# Side-chain swaps in an antibody Fv against a bacterial cupin protein

The target is a bacterial protein containing a cupin type-2 domain.

Target sequence: MDVRSIQDKAPALEHEGTVAVWWLVEPREMKAVTEGGFLELVSEFEVQGGSAVNPHHHPTHEFYYVTSGRGIMVIEDEERLIVPGDLVHIPPNAVHSLKPISEHAGIHCFCFAVAVKGAGPVDYTSH

The binder is an antibody Fv with a heavy chain (HC) and a light chain (LC), each numbered sequentially.

Starting design: VH: QVQLVQSGAEVKKPGASVKVSCKAFGYVESIPFIHWVRQAPGQGLEWVGWILRSSGDTNYAQKFQGRVTMTRDTSISTAYMELSRLRSDDTAVYYCAREDSSATGFDIWGQGTMVTVSS VL: DIQMTQSPSSVSASVGDRVTIACRASESIDGWLNWYQQRPGKAPQLLIYAADNLHSGVPSRFSGSGSGTDFTLTINSLQPEDFATYYCQQNYGRTATFGGGTKLEIK

The two are predicted to dock like this:
């Protein structure tokens, strides 16, 4: 049985140290066991209160499931409140950002992405 | 330094509509939400709904679904609440309030707008 | 919508007393619970946010506690200015509902 937990690892600090990321399935880990598209990654991440995930994009279908906190999600020019229990779909190459509502409490998400067939590697560590 | 100033008192008949305004002054970019809260005479506070300033997204308490419409005009920093098909039990003071990003509570309130519904 | 039940509905107390007010949510709201004070004829004023954080300028005799569904506001050593009505309010998820209020009266 393969069980992976954020309790067993330290987070990586991404987006200039404002986002803690626990990689549960590393980028491209699943590529060798699939044909065409594949599960690109699975993670949990937390954006600290008063901070943000700055606008960026990548060639994946990415999904944020909010586990705690509230935030303002921007995808292209559309802005929405996201709350616990929401699943957000970020289409390939859509510019997106996320900011917690609170300056003191963060927003925590479960995250996964599906690679698009033929797309190259995605840099999730760039700031 | 943020201040919320509401429109004046209204007297309406049952079945009419009312539209209350809430104008923001100061650092308006710090106001992600404007909430509307009412208080009937001698009663407690009742949340009506919110509007997200930047997008115009709204959410209403279930009790008011289908009767309330919240809008905003970002060019004049003003939010609006319209309540239709008024009943006598809609008689209340209607407040607007901001939800603060620092405190995550309603830290700035308008002065309130009395709406009286009588035959 | 999440329902907030507040108790007691009123309490009589003297200056110097300790008062505790309870608030219960119909489902878990984690720690997303605020407390307000309202004097007659005035708009409410924020006291406590996120269950246990004092708002700027609020005296330290006020404190909040709780998580999940059960929350309390405690006022230690009541002062004359503390006689007012108190409301809890949740802002978990998409709604922001209030409790029924607790009127604190001088004995």
């Amino acid at each position: 049985m393969d069980v992976r937990s954020i309790q067993d690892k330290a987070p990586a600090l991404e987006h200039e140290g404002t986002v803690a990321v626990w990689w549960l399935v590393e980028p491209r880990e699943m590529k060798a066991v699939t044909e065409g598209g594949f599960l690109e990654l699975v993670s949990e991440f937390e954006v600290q209160g008063g901070s943000a995930v700055n606008p960026h994009h990548h060639p994946t279908h990415e999904f944020y499931y909010v586990t705690s906190g509230r935030g303002i999600m921007v995808i292209e020019d559309e802005e929405r409140l996201i709350v616990p229990g929401d699943l957000v779909h970020i289409p390939p190459n859509a510019v997106h950002s996320l900011k917690p509502i609170s300056e003191h409490a963060g927003i925590h998400c479960f995250c996964f992405a599906v690679a698009v067939k033929g797309a190259g590697p995605v840099d999730y560590t760039s700031h | 330094q943020v201040q919320l100033v509401q429109s004046g008192a209204e007297v309406k008949k049952p079945g009419a509509s009312v539209k209350v305004s809430c104008k923001a002054f100061g650092y308006v970019e710090s106001i992600p939400f404007i909430h509307w809260v009412r208080q009937a005479p001698g009663q407690g506070l009742e949340w009506v709904g919110w509007i997200l300033r930047s997008s115009g997204d709204t959410n209403y308490a279930q009790k008011f679904q289908g009767r309330v419409t919240m809008t905003r005009d970002t060019s004049i920093s003003t939010a609006y609440m319209e309540l239709s098909r008024l009943r006598s039990d809609d008689t209340a003071v209607y407040y607007c309030a901001r939800e603060d990003s620092s405190a995550t509570g309603f830290d700035i309130w308008g002065q309130g707008t009395m709406v009286t519904v009588s035959s | 919508d999440i329902q907030m039940t507040q108790s007691p509905s009123s309490v009589s107390a003297s200056v110097g007393d300790r008062v505790t007010i309870a608030c219960r949510a119909s489902e878990s709201i984690d720690g997303w619970l605020n407390w307000y004070q309202q004097r007659p004829g005035k708009a409410p004023q924020l006291l406590i946010y996120a269950a246990d954080n004092l708002h700027s300028g609020v005296p330290s005799r006020f404190s909040g506690s709780g998580s999940g569904t059960d929350f309390t506001l405690t006022i230690n050593s009541l002062q004359p200015e503390d006689f007012a009505t108190y409301y809890c309010q949740q802002n978990y998820g998409r709604t922001a509902t209030f409790g029924g209020g607790t009127k604190l009266e001088i004995k």

The site spans strands and loops of the target. It mixes nonpolar residues (I72, L81, V83, P84, I101) with basic ones (R70, R80) and acidic ones (E79, D86, E103). All structures and outcomes here are computed predictions, with nothing measured in a laboratory. Each trial alters the working design, the best so far, and is ranked against it.

## Salt bridges to target R80, D86 and R70

Trial 1, HC D57Q/LC R94H, ranks far worse than the starting design. HC D57 forms a salt bridge with target R80, while LC R94 pairs with target D86, rests against V83 and hydrogen-bonds to the L81 backbone. Both replacements are largely uncharged, but the variant cannot be placed reliably on the target, and their effects are not separable.

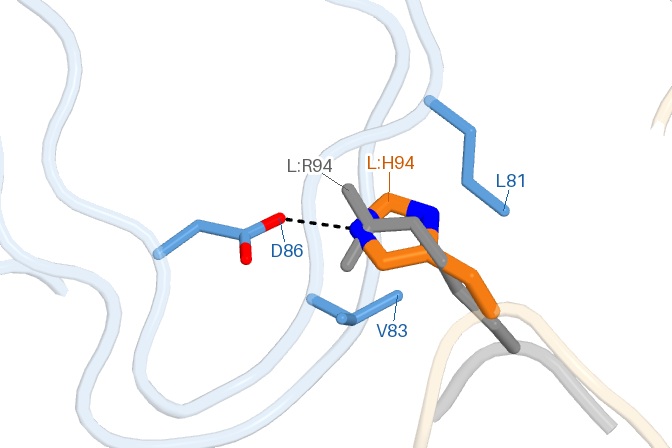
LC R94H is shown with target L81, V83 and D86, with the old side chain gray, the new one orange and target residues blue. Here and below, any dashes link polar atoms that lie close in one sampled model; the discussion ignores those that don't recur across predictions.

In trial 2, HC D57L alone ranks far worse. Leucine is close to aspartate in size but cannot pair with target R80. No dependable binding geometry emerges, so the lost charge is an inferred cause.

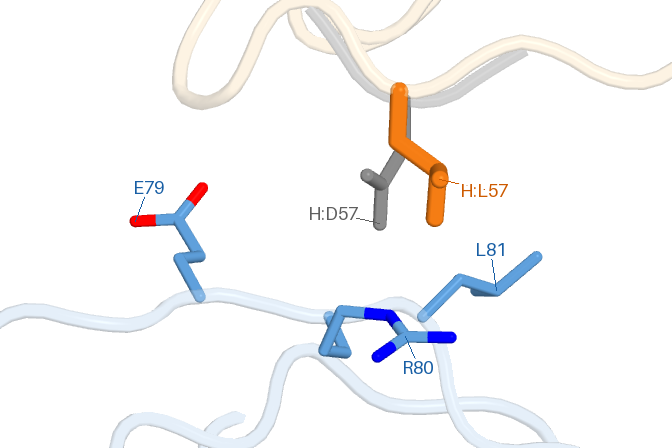
HC D57L is overlaid on the earlier pose beside target E79, R80 and L81.

LC R94F, in trial 3, also ranks far worse, and its placement is uncertain. A phenyl ring might still cover target V83, but it can replace neither the salt bridge to D86 nor the hydrogen bond to L81, which probably explains the drop.

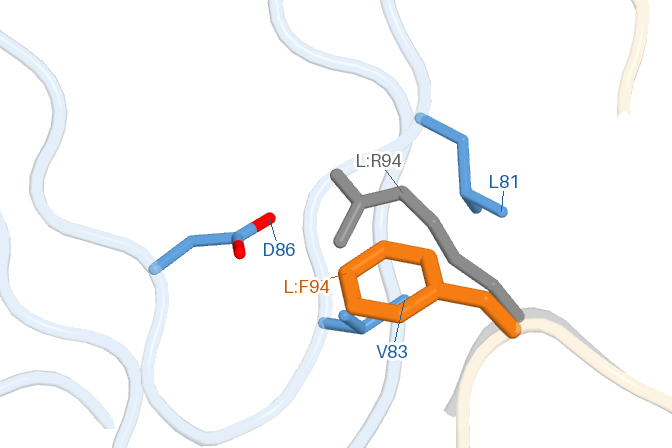
LC R94F is overlaid on the earlier pose near target L81, V83 and D86.

Trial 4 combines HC E99W/LC G93D and ranks far worse. Tryptophan replaces the acid that pairs with target R70, while aspartate adds bulk and charge where glycine only grazes target R70 and V83. The resulting complex is poorly defined, and either swap could be responsible.

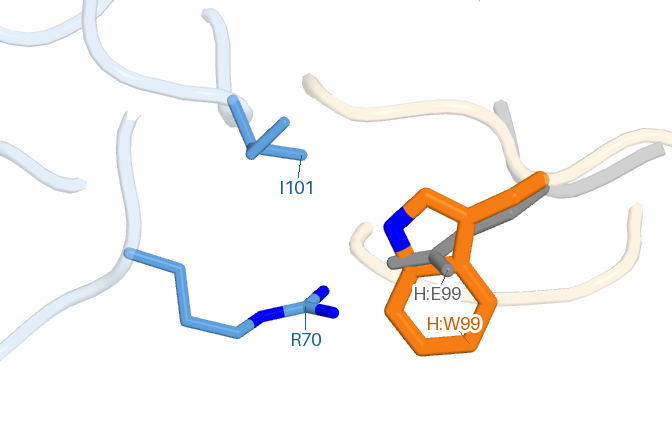
HC E99W is overlaid on the earlier pose with target R70 and I101.

With HC D57E, trial 5 ranks better and becomes the working design. Glutamate keeps the salt bridge to target R80, also lies against that residue, and gains a hydrogen bond to the target L81 backbone. Its extra methylene appears to supply useful reach without giving up the charge.

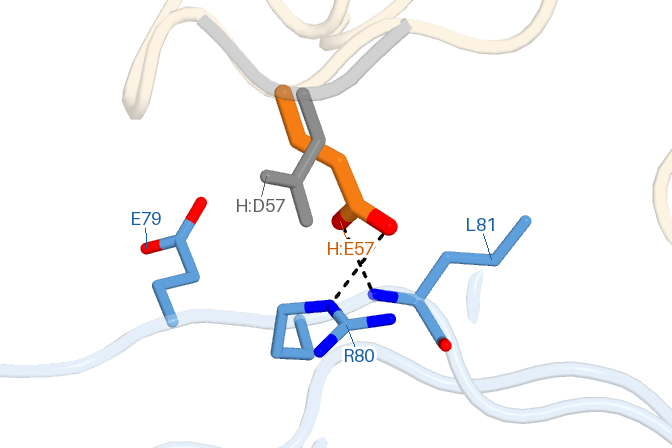
HC D57E is shown beside target E79, R80 and L81.

## Heavy-chain loops facing target E103, R70 and the R80 strand

Trial 6, HC S101Y/S102P, ranks far worse. HC S101 sits against target E103 and hydrogen-bonds to it, including backbone to backbone, while HC S102 lightly brushes target E103 and H104. Tyrosine's bulk or proline's restricted backbone could disturb this close approach, but the prediction is too uncertain to show how.

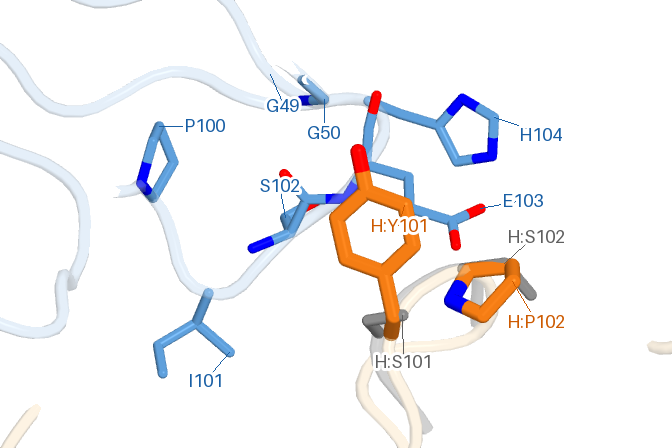
HC S101Y/S102P is overlaid on the earlier pose near target I101, S102, E103 and H104.

The charge reversal HC E57R ranks far worse in trial 7, with no reliable arrangement of the complex. A positive side chain replaces the acid paired with target R80, plausibly turning attraction into repulsion. Together with the earlier swaps here, this points to a need for negative charge.

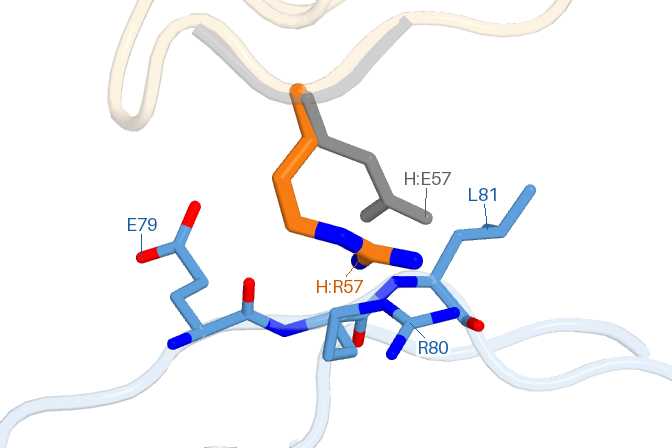
HC E57R is overlaid on the earlier pose facing target E79, R80 and L81.

Trial 8 introduces HC E99K, which ranks far worse. Lysine cannot keep the salt bridge to target R70 and would bring a like charge near it. Although the variant's position is unresolved, this single swap suggests that the acid matters in its own right.

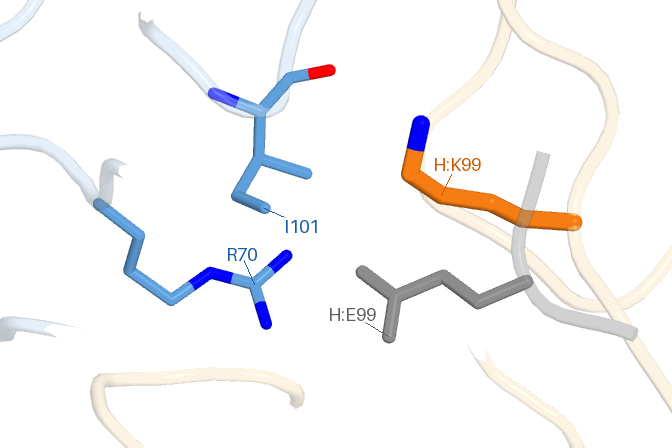
HC E99K is overlaid on the earlier pose beside target R70 and I101.

For HC L52F, trial 9, the ranking is far worse. Leucine contacts target I72, whereas phenylalanine reaches I72, E79 and R80. The wider contact does not explain the loss, though the ring may crowd charged target residues that neighboring binder side chains engage.

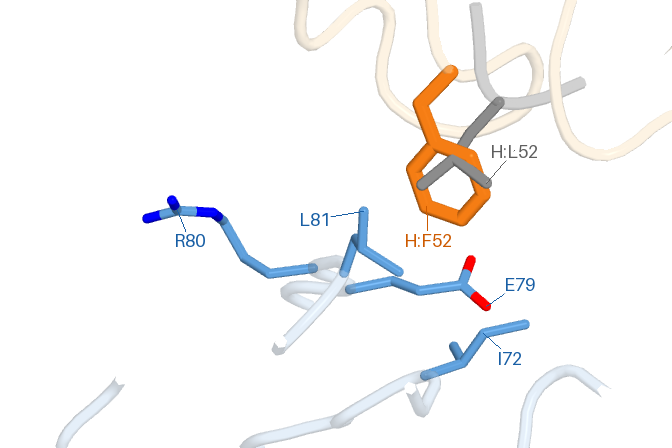
HC L52F is shown among target I72, E79, R80 and L81.

## Contacts around target E79, P84 and H104

Trial 10 pairs HC S54L/LC Y92V and ranks far worse. Leucine lacks the hydroxyl of HC S54, which hydrogen-bonds to target E79, and valine removes the ring lying against target P84. Both losses are plausible causes, and there is no trustworthy model of the complex to distinguish them.

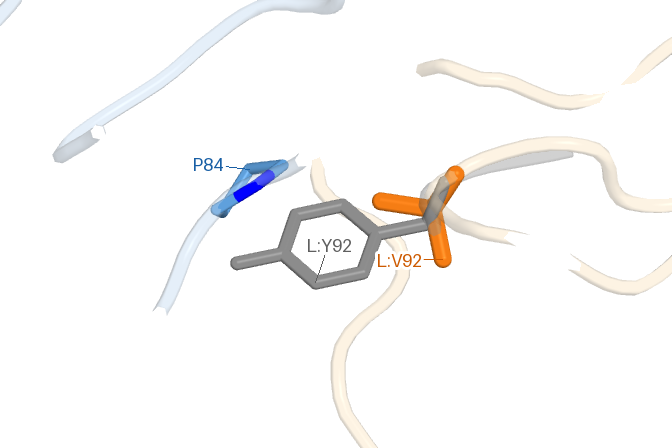
LC Y92V is shown next to target P84.

HC S55K/S102M ranks far worse in trial 11. HC S55 rests against target E79, and HC S102 skims target E103 and H104. Lysine might seem a good partner for E79, yet the variant finds no convincing placement. Either long side chain may fit poorly where a serine sits.

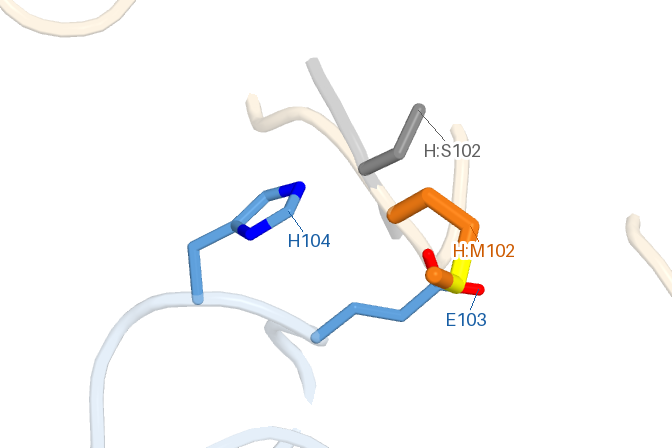
HC S102M is overlaid on the earlier pose by target E103 and H104.

In trial 12, HC S55D/E57R ranks far worse, again without a well-defined complex. Aspartate would put an acid beside target E79, and arginine a base beside target R80. Since HC E57R alone already causes a large drop, the trial says little about HC S55D.

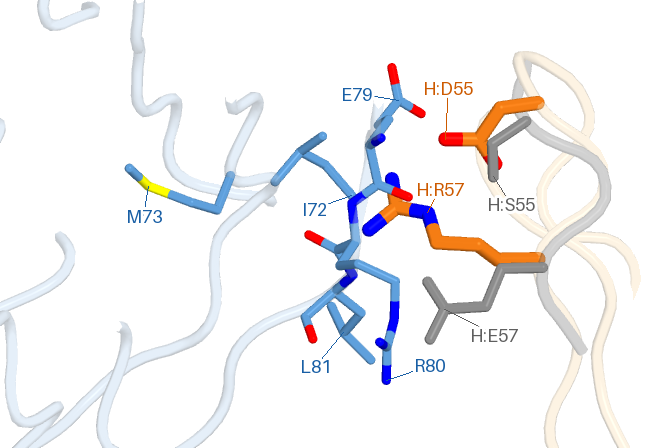
HC S55D/E57R is overlaid on the earlier pose near target I72, E79, R80 and L81.

Trial 13, HC A103G, ranks worse. Alanine has no consistent contact with the target, and glycine makes only a glancing one with target H104. These contacts do not account for the result; a more flexible loop is one possibility.

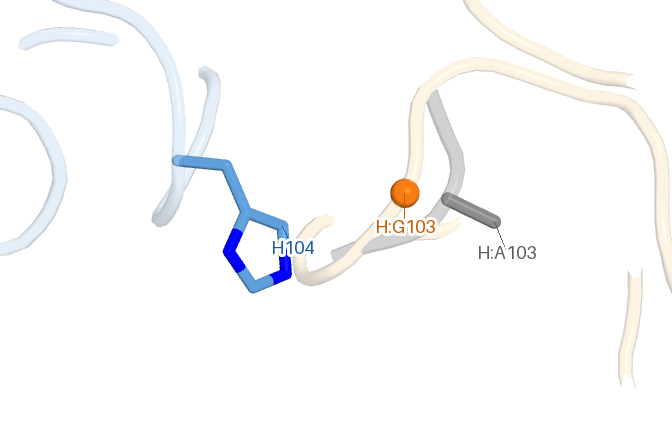
HC A103G is shown near target H104.

The swap LC Y92I ranks worse in trial 14. Tyrosine lies against target P84, whereas isoleucine only brushes target P84 and R70. Aromatic faces often pack well on proline rings, and a branched aliphatic side chain seems a poor substitute.

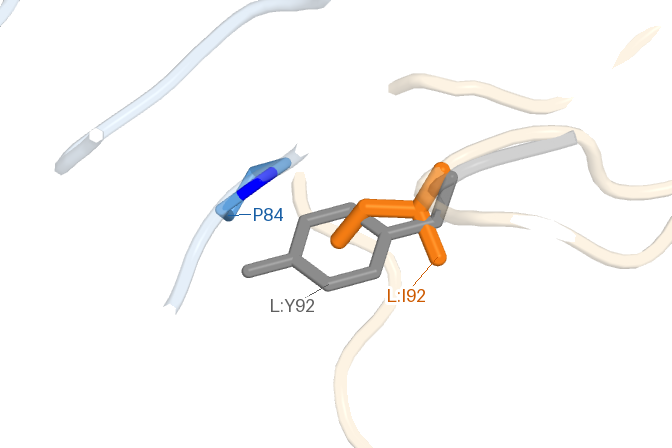
LC Y92I is shown beside target P84.

## Packing at target R70, I101 and P84

Trial 15 makes the swap LC N91Q and ranks worse. A backbone hydrogen bond between LC N91 and target R70 gives way to marginal contact, and HC T104 loses its packing against target S102. The longer amide may shift neighboring loops, so that a conservative swap is felt across both chains.

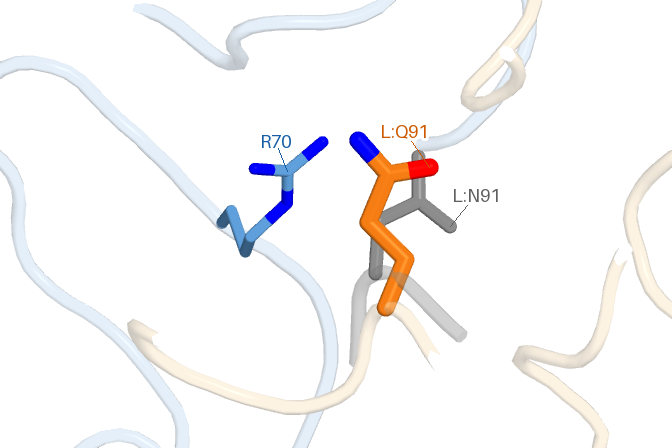
LC N91Q is shown with target R70.

HC P32L/A103T, in trial 16, ranks better, and both swaps enter the working design. Proline hardly reaches target I101, whereas leucine packs against it. HC position 103 has no consistent target contact as either alanine or threonine. The added nonpolar contact is a plausible explanation, but neither swap is tested alone, and threonine could act through loop shape.

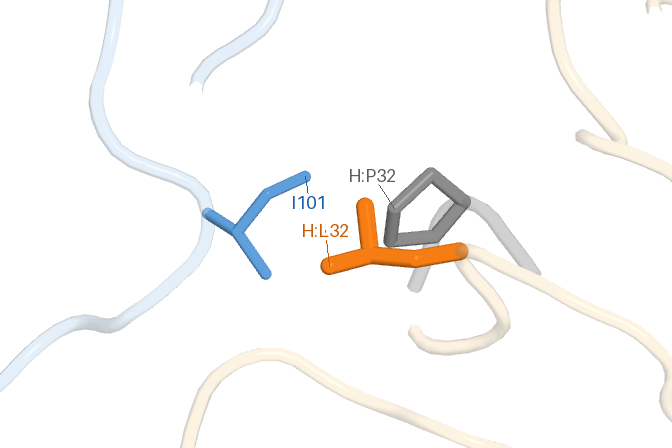
HC P32L is shown beside target I101.

In trial 17, LC Y92F ranks about the same, so the working design keeps tyrosine. Both rings rest on target P84. Set beside the isoleucine result, this suggests that the ring matters and the hydroxyl adds little.

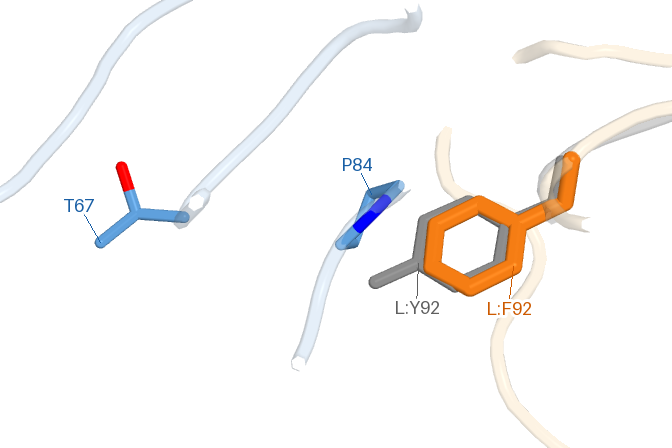
LC Y92F is shown with target T67 and P84.

## The whole interface

The best design is that of trial 16, carrying HC P32L/D57E/A103T with an unchanged LC. It ranks far better than the start, and its interface is predicted with moderate confidence.

Final design: VH: QVQLVQSGAEVKKPGASVKVSCKAFGYVESILFIHWVRQAPGQGLEWVGWILRSSGETNYAQKFQGRVTMTRDTSISTAYMELSRLRSDDTAVYYCAREDSSTTGFDIWGQGTMVTVSS VL: DIQMTQSPSSVSASVGDRVTIACRASESIDGWLNWYQQRPGKAPQLLIYAADNLHSGVPSRFSGSGSGTDFTLTINSLQPEDFATYYCQQNYGRTATFGGGTKLEIK

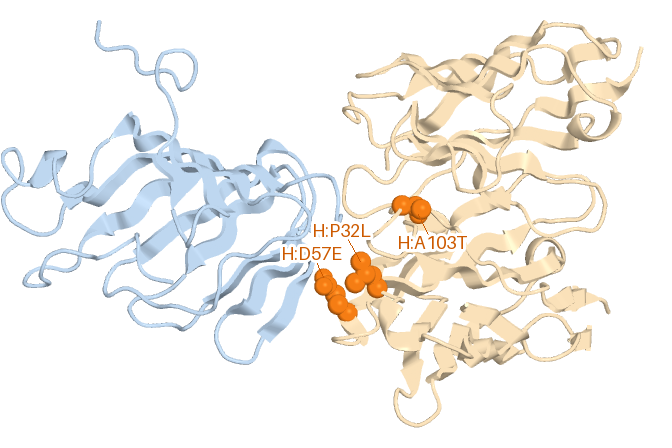
The final complex is shown with the target pale blue, the binder pale orange and side chains that differ from the start as orange spheres.

The predictions favor a binder that complements the site's charges: an acid at HC 57 for target R80, preferably glutamate, another at HC 99 for target R70, and arginine at LC 94 for target D86 and the L81 backbone. For nonpolar packing, they favor leucine over phenylalanine at HC 52 against target I72, and tyrosine or phenylalanine at LC 92 against target P84. Leucine at HC 32, against target I101, is favored together with threonine at HC 103. HC F33, HC W50 and LC W32 add aromatic packing in the model but are untested.

Short polar residues complete the modelled interface. Asparagine is preferred to glutamine at LC 91, and the serines at HC 54, 55, 101 and 102 appear worth keeping, although they are changed only in paired swaps. The predictions disfavor removing or reversing the paired charges, placing glycine at HC 103, and trading the ring at LC 92 for a branched side chain.